How can a small protein cover exposed hydrophobic side chains while also accommodating the charged groups beside them? This site on the DUF3293 domain-containing protein from an Acidimicrobiaceae bacterium poses that problem. Its helical and strand surfaces mix aromatic and aliphatic residues with glutamates and arginines, which are costly to strip of water unless they find new partners.

The target sequence is: MREITEELWEEYLTARLDVLLPQGDRVELRDCGTEYFGARSAVVLTAWNPMGEEVDLEENERKNAELAMDLAALSVDFLPCIGSSADTSYREAGFIAFDLDEELAIGLLRKYRQLGYYFALGRTIECRLSDSDEKREVKEISTR

The starting design, a minibinder of 93 residues, is: MSEEERKVLASLKQGNVEVKVIELSEDEVRLRIRYLSPKTGKWKTKVIDVEIAAEGLPGVPGYDSEEGAQSLIILINIKKKEVKAFYIPLEEE

All structures and outcomes here are computed, and none is measured.

The starting binder engages mainly through its fifth and sixth strands and nearby loops. Changes always refer to the binder, and each variant is built on, and compared with, the best design so far.

We begin with F86H. Binder Phe86, on the sixth strand, rests against target Phe78, Pro80 and Phe95. Following this change, the binder is predicted to bind much less tightly. No reliable bound arrangement emerges, probably because the smaller, more polar histidine is a poor match for this hydrophobic patch.

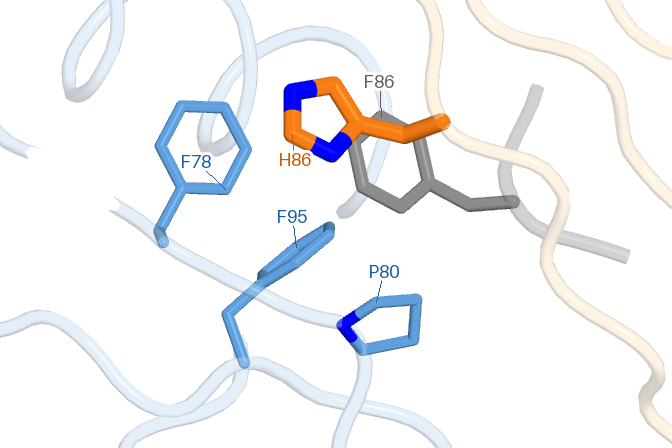
F86H is shown beside target Phe78, Pro80 and Phe95, with the old side chain gray, the new one orange and target residues blue. In every panel, a dashed line is a polar contact in that particular model; the text goes by what most predictions agree on, which may be fewer bonds.

Y87E replaces the neighboring tyrosine, which only grazes target Leu20. Once it is made, the modelled interaction is severely undermined, and the binder cannot be placed with confidence. So faint a contact does not explain the loss, though glutamate may support the strand less well than tyrosine.

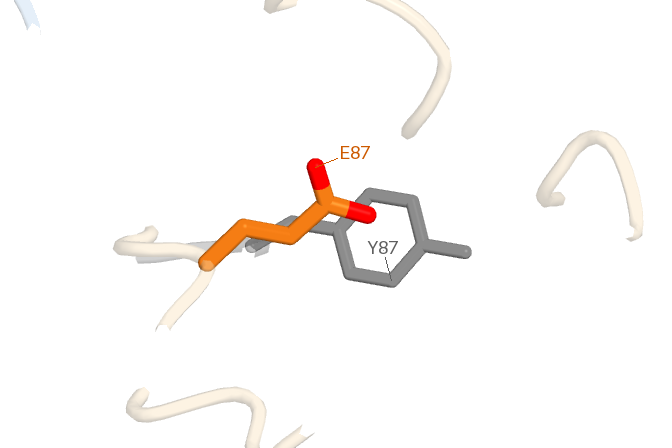
Y87E is laid onto the earlier design's pose, with no target residue close enough to draw.

In I78L+F86Y+L90F+E93Q, the old Phe86 covers the hydrophobic patch and Leu90 lies against target Trp48 and Ile82, while binder loop residues Ile78 and Glu93 make no lasting contact. Predicted affinity rises, and all four changes are carried forward. Tyr86 keeps the same partners, but Leu78, Phe90 and Gln93 have no steady hold on the target. The contacts do not explain the gain, and no single change can claim it.

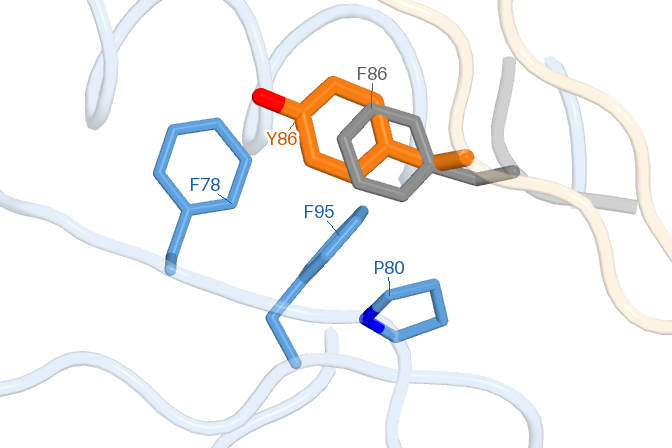
F86Y is shown with target Phe78, Pro80 and Phe95.

G56L+Y86F+P89W alters Tyr86 on that patch, along with loop residue Gly56 and strand residue Pro89, neither in regular contact with the target. Introducing these changes greatly decreases predicted affinity and leaves the binding geometry uncertain. Phenylalanine has already fitted at 86, so suspicion falls on replacing glycine and proline, whose backbone preferences are unusual.

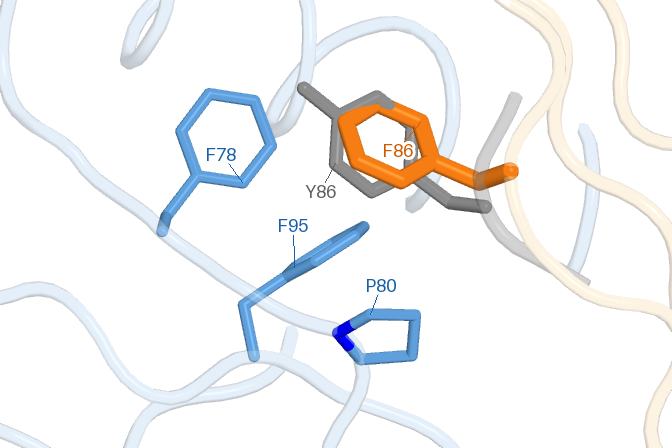
Y86F is shown with target Phe78, Pro80 and Phe95.

Consider N16G+G59L+S71V+Y86F. In the binder's loops, Asn16 brushes target Pro22 and Gly24, and Gly59 brushes target Ala65. Ser71, on the fifth strand, hydrogen bonds to target Glu61, and Tyr86 covers its patch. Computed affinity is far lower, with no dependable pose. Valine cannot supply the serine's hydrogen bond, which is one plausible cause among several.

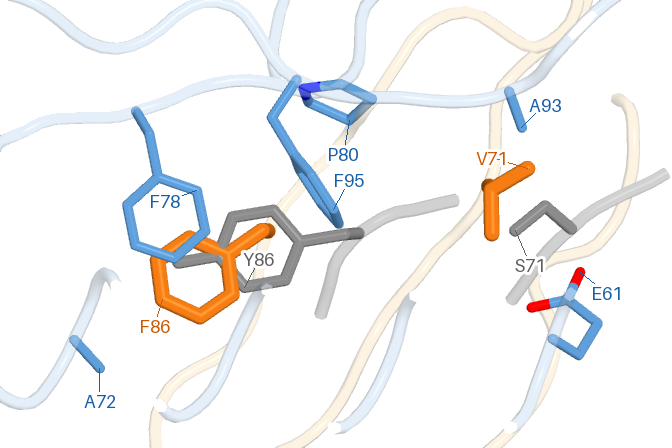
Y86F and S71V are laid onto the earlier pose, with target Glu61, Ala72, Phe78, Pro80, Ala93 and Phe95.

P58D+Q70F+S71V+Y86F replaces the same serine and tyrosine, plus Pro58, which has no steady contact, and Gln70, which skims target Leu57, Glu61, Ile82 and Arg91. Following these changes, the binder is expected to bind far less tightly. No convincing complex forms, and the missing serine hydroxyl is again a suspect.

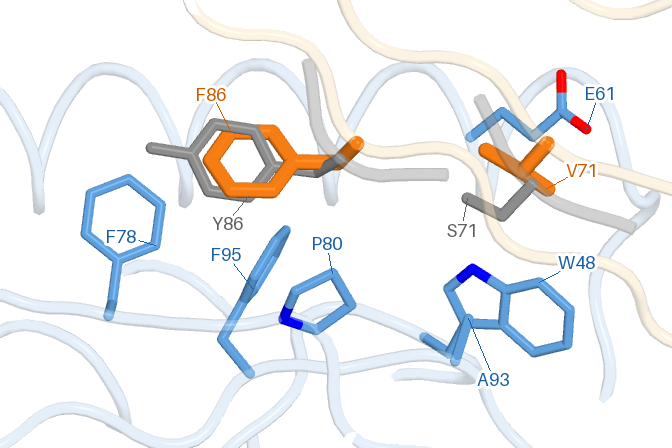
Y86F and S71V are shown with target Trp48, Glu61, Phe78, Pro80, Ala93 and Phe95.

Q70E+S71V+L72A+Y86F alters Gln70, Ser71 and Tyr86 together with binder Leu72, which lightly touches target Glu61. Once these changes are made, the predicted interaction is badly weakened, and the pose is unresolved. Removing a hydrogen bond donor while adding negative charge near target Glu61 could be costly, although neither effect is isolated.

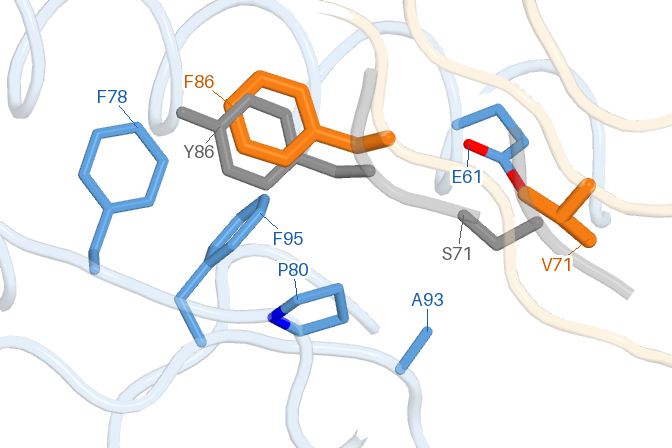
Y86F and S71V are laid onto the earlier pose, with target Glu61, Phe78, Pro80, Ala93 and Phe95.

Q70M modifies only the fifth-strand glutamine that skims target Leu57, Glu61, Ile82 and Arg91. Predicted affinity rises, making this the best design so far. Met70 settles against target Trp48, Arg91, Glu92 and Ala93. A flexible, nonpolar side chain probably suits the tryptophan ring and the hydrocarbon portions of its neighbors better than an amide does.

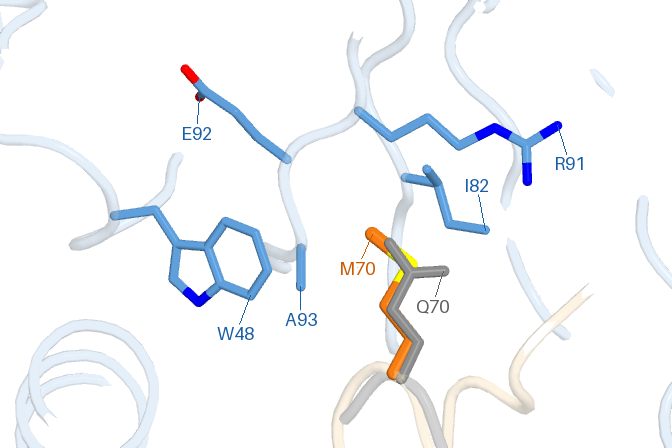
Q70M is shown with target Trp48, Ile82, Arg91, Glu92 and Ala93.

G59A adds a methyl group to a loop glycine that grazes target Ala65 and Met69. Introducing it leaves predicted affinity about unchanged, and it is not kept. Ala59 grazes only Met69, and binder Tyr63 loses its packing against target Leu57 and Glu61, apparently at little cost.

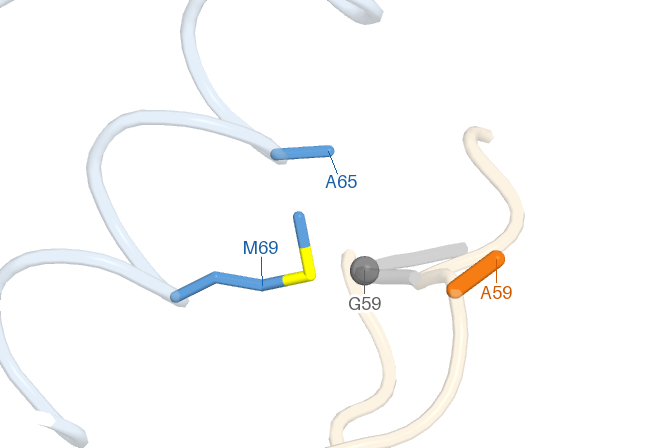
G59A is shown with target Ala65 and Met69.

S71N exchanges the serine bonded to target Glu61 for another polar residue. Computed affinity is far lower, and no trustworthy pose remains. Asparagine can also donate hydrogen bonds, so polarity alone seems insufficient. The position probably needs serine's small size and geometry, a reading consistent with the valine variants.

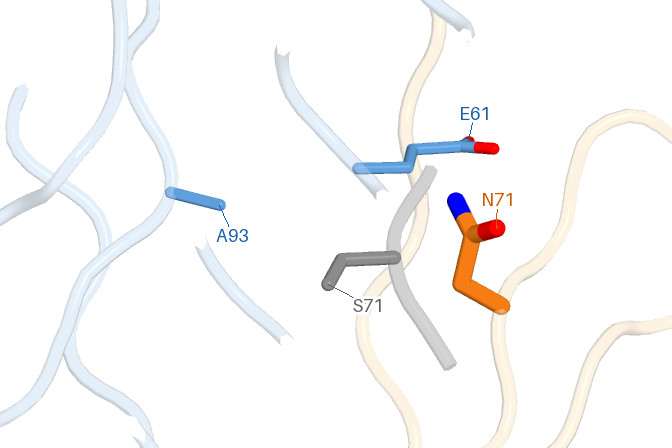
S71N is shown with target Glu61 and Ala93.

P61G removes a binder loop proline that leans on target Glu61. Following this change, binding is predicted to be much weaker. Gly61 merely brushes target Glu61 and Ala65. Binder Tyr86 loses target Phe95 and binder Ile88 loses target Ala93, while binder Ile73 gains Phe95 and the backbones of Phe90 and Glu91 bond to target Arg26. Proline's rigidity may help seat the whole interface, and new contacts need not mean better binding.

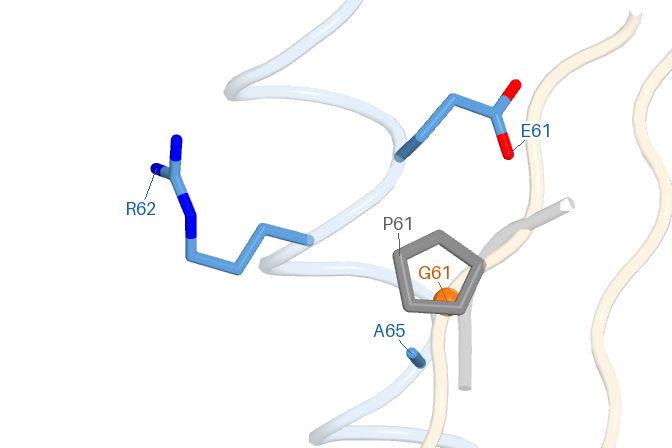
P61G is shown with target Glu61, Arg62 and Ala65.

E91Q neutralizes a loop glutamate that forms salt bridges with target Arg26 and Arg91. Once it is made, the predicted strength of the interaction is roughly preserved, and the design keeps Glu91. Gln91 only grazes the arginines, and binder Tyr63 loses its packing on target Leu57. The salt bridges may contribute little overall, as is common when water competes for the charges.

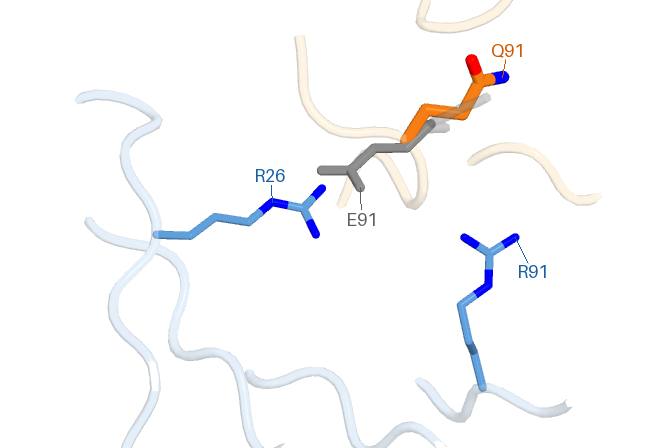
E91Q is shown with target Arg26 and Arg91.

I76V+Y86F+Q93E modifies fifth-strand Ile76, which has no steady target contact, Tyr86 on the hydrophobic patch, and Gln93, which brushes target Arg91. Modelled affinity rises, and all three changes are carried forward. Phe86 covers the same patch, Val76 and Glu93 make no lasting contact, and binder Glu91 gains packing against target Arg91. The credit cannot be divided, but Y86F is evidently compatible with a good prediction, which points to its companions in the earlier losses.

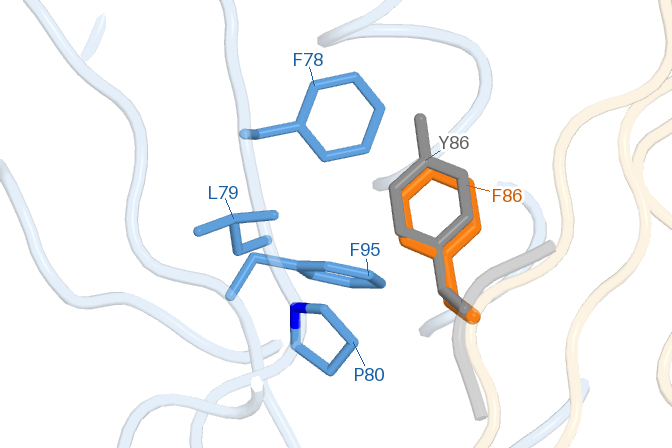
Y86F is shown with target Phe78, Leu79, Pro80 and Phe95.

In V60A+M70F+Y87L+E91D, the old Val60 grazes target Ala65, and Tyr87 grazes target Leu20 and Pro80. Met70 fills the site by target Trp48, and Glu91 lies against target Arg26 and Arg91. Introducing these changes sharply decreases predicted affinity. Ala60, Phe70 and Leu87 only brush target Met69, Glu61 and Leu20, respectively, and Asp91 makes a backbone hydrogen bond with target Arg91. Binder Lys84 and Phe90 gain contacts, but Pro61, Leu72 and Ile73 lose contacts with the target helix. Perhaps a rigid ring cannot fit where methionine does, though the other changes may contribute.

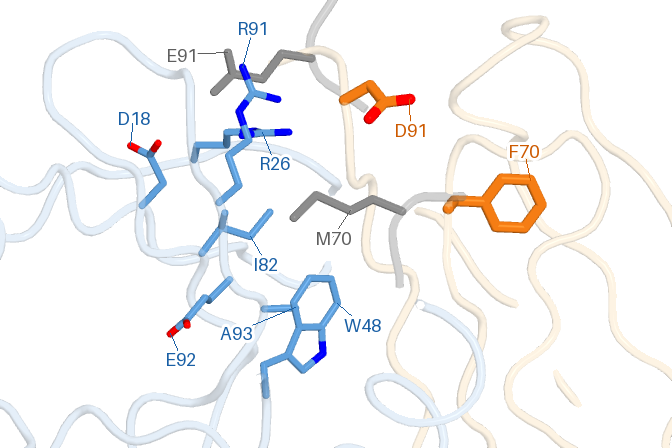
M70F and E91D are shown with target Asp18, Arg26, Trp48, Ile82, Arg91, Glu92 and Ala93.

L57K puts a charge in place of a binder loop leucine that lightly touches target Met69. Computed affinity is lower. Lys57 finds no steady partner, binder Pro61 and Tyr63 lose packing on target Glu61 and Glu58, respectively, and Pro89 loses its backbone bond to target Arg26. Leucine may help position the loop despite its faint direct contact.

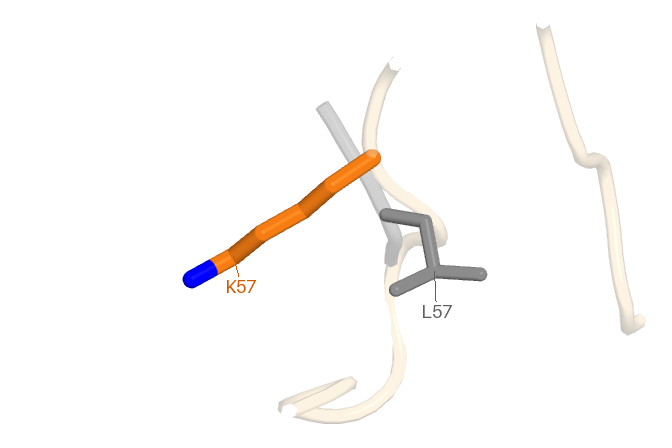
L57K is shown, with no target residue close enough to draw.

P58E replaces the adjacent proline, which also grazes target Met69. Following this change, the binder is expected to bind about as tightly as the best design so far, and Pro58 stays. The glutamate still grazes Met69. Binder Leu57 gains packing on target Met69 and Ala72, and Pro61 on target Ala65, while Met70 loses target Trp48 and Arg91, and Glu91 its packing on that arginine. These shifts may offset one another.

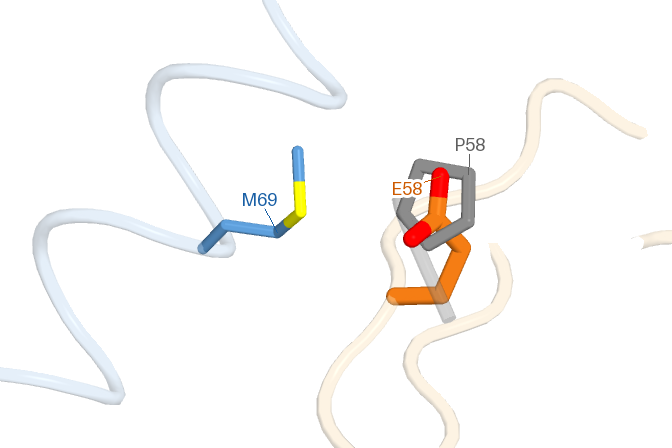
P58E is shown with target Met69.

P58E+P61R+F86Y combines that change with replacements of Pro61, which rests on target Glu61, and Phe86, on the hydrophobic patch. Once they are made, the predicted interaction is weakened. Positions 58 and 86 keep their partners, and Phe90 gains target Trp48 and Arg91. However, Arg61 makes no stable contact, and binder Tyr63 leaves target Leu57, Glu58 and Glu61. Losing Pro61 is the likeliest cause, given P61G and the earlier tolerance of the other changes.

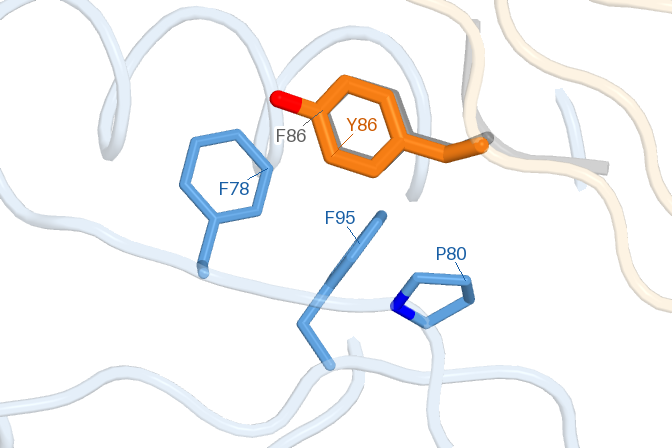
F86Y is shown with target Phe78, Pro80 and Phe95.

M70Q+L78I+F90L restores three starting residues. Met70 lies against target Trp48, Arg91, Glu92 and Ala93, whereas binder Leu78 and Phe90 have no steady contact. Predicted affinity falls steeply. Leu90 regains target Trp48 and Ile82, but Gln70 only skims target Leu57 and Glu61. Lost methionine packing probably matters, as Q70M suggests, though the other reversions may share the blame.

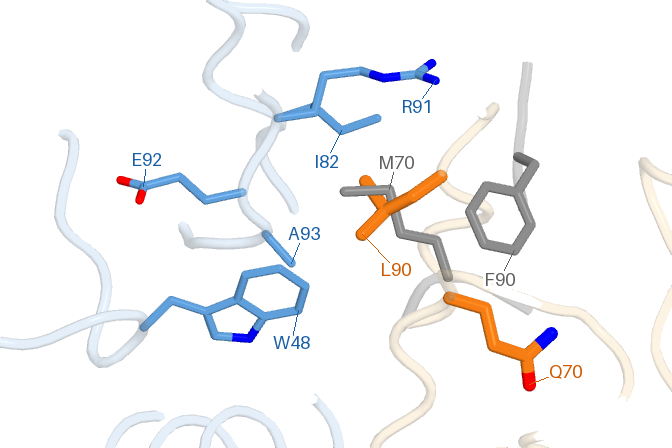
M70Q and F90L are shown with target Trp48, Ile82, Arg91, Glu92 and Ala93.

The best design overall is the one produced by I76V+Y86F+Q93E. It differs from the start by Q70M+I76V+I78L+L90F, has a confidently modelled interface, and is predicted to bind far better than the starting design.

Its sequence is: MSEEERKVLASLKQGNVEVKVIELSEDEVRLRIRYLSPKTGKWKTKVIDVEIAAEGLPGVPGYDSEEGAMSLIILVNLKKKEVKAFYIPFEEE

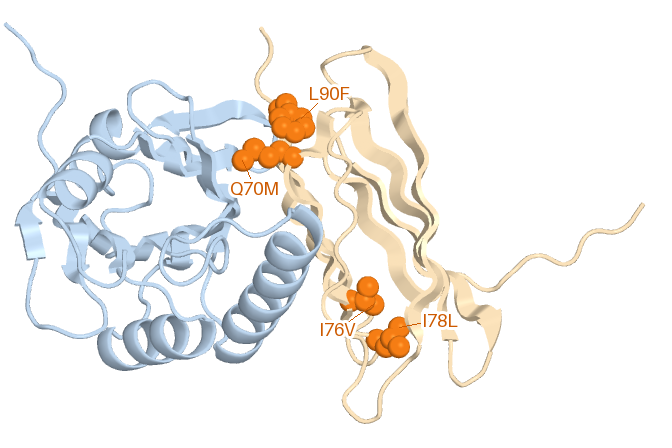
The whole final complex is shown with the target pale blue, the binder pale orange and side chains that differ from the start as orange spheres.

For this target, the predictions favor nonpolar packing around a precisely placed polar contact. Binder position 70 does best with flexible methionine against target Trp48, and position 86 with phenylalanine or tyrosine over target Phe78, Pro80 and Phe95. Target Glu61 is best served by small Ser71, the Leu72 backbone and rigid Pro61, with Tyr63 alongside. Binder Ile73 and Leu75 cover the target helix, and Ile88 covers target Leu20, Pro80, Ile82 and Ala93, although these aliphatic residues were never varied. The charge at binder position 91 appears dispensable.

The predictions disfavor histidine at binder position 86, larger residues at 71, loss of proline at 61, and the charged replacements L57K and Y87E. Those last two show that a residue can matter even when it scarcely meets the target.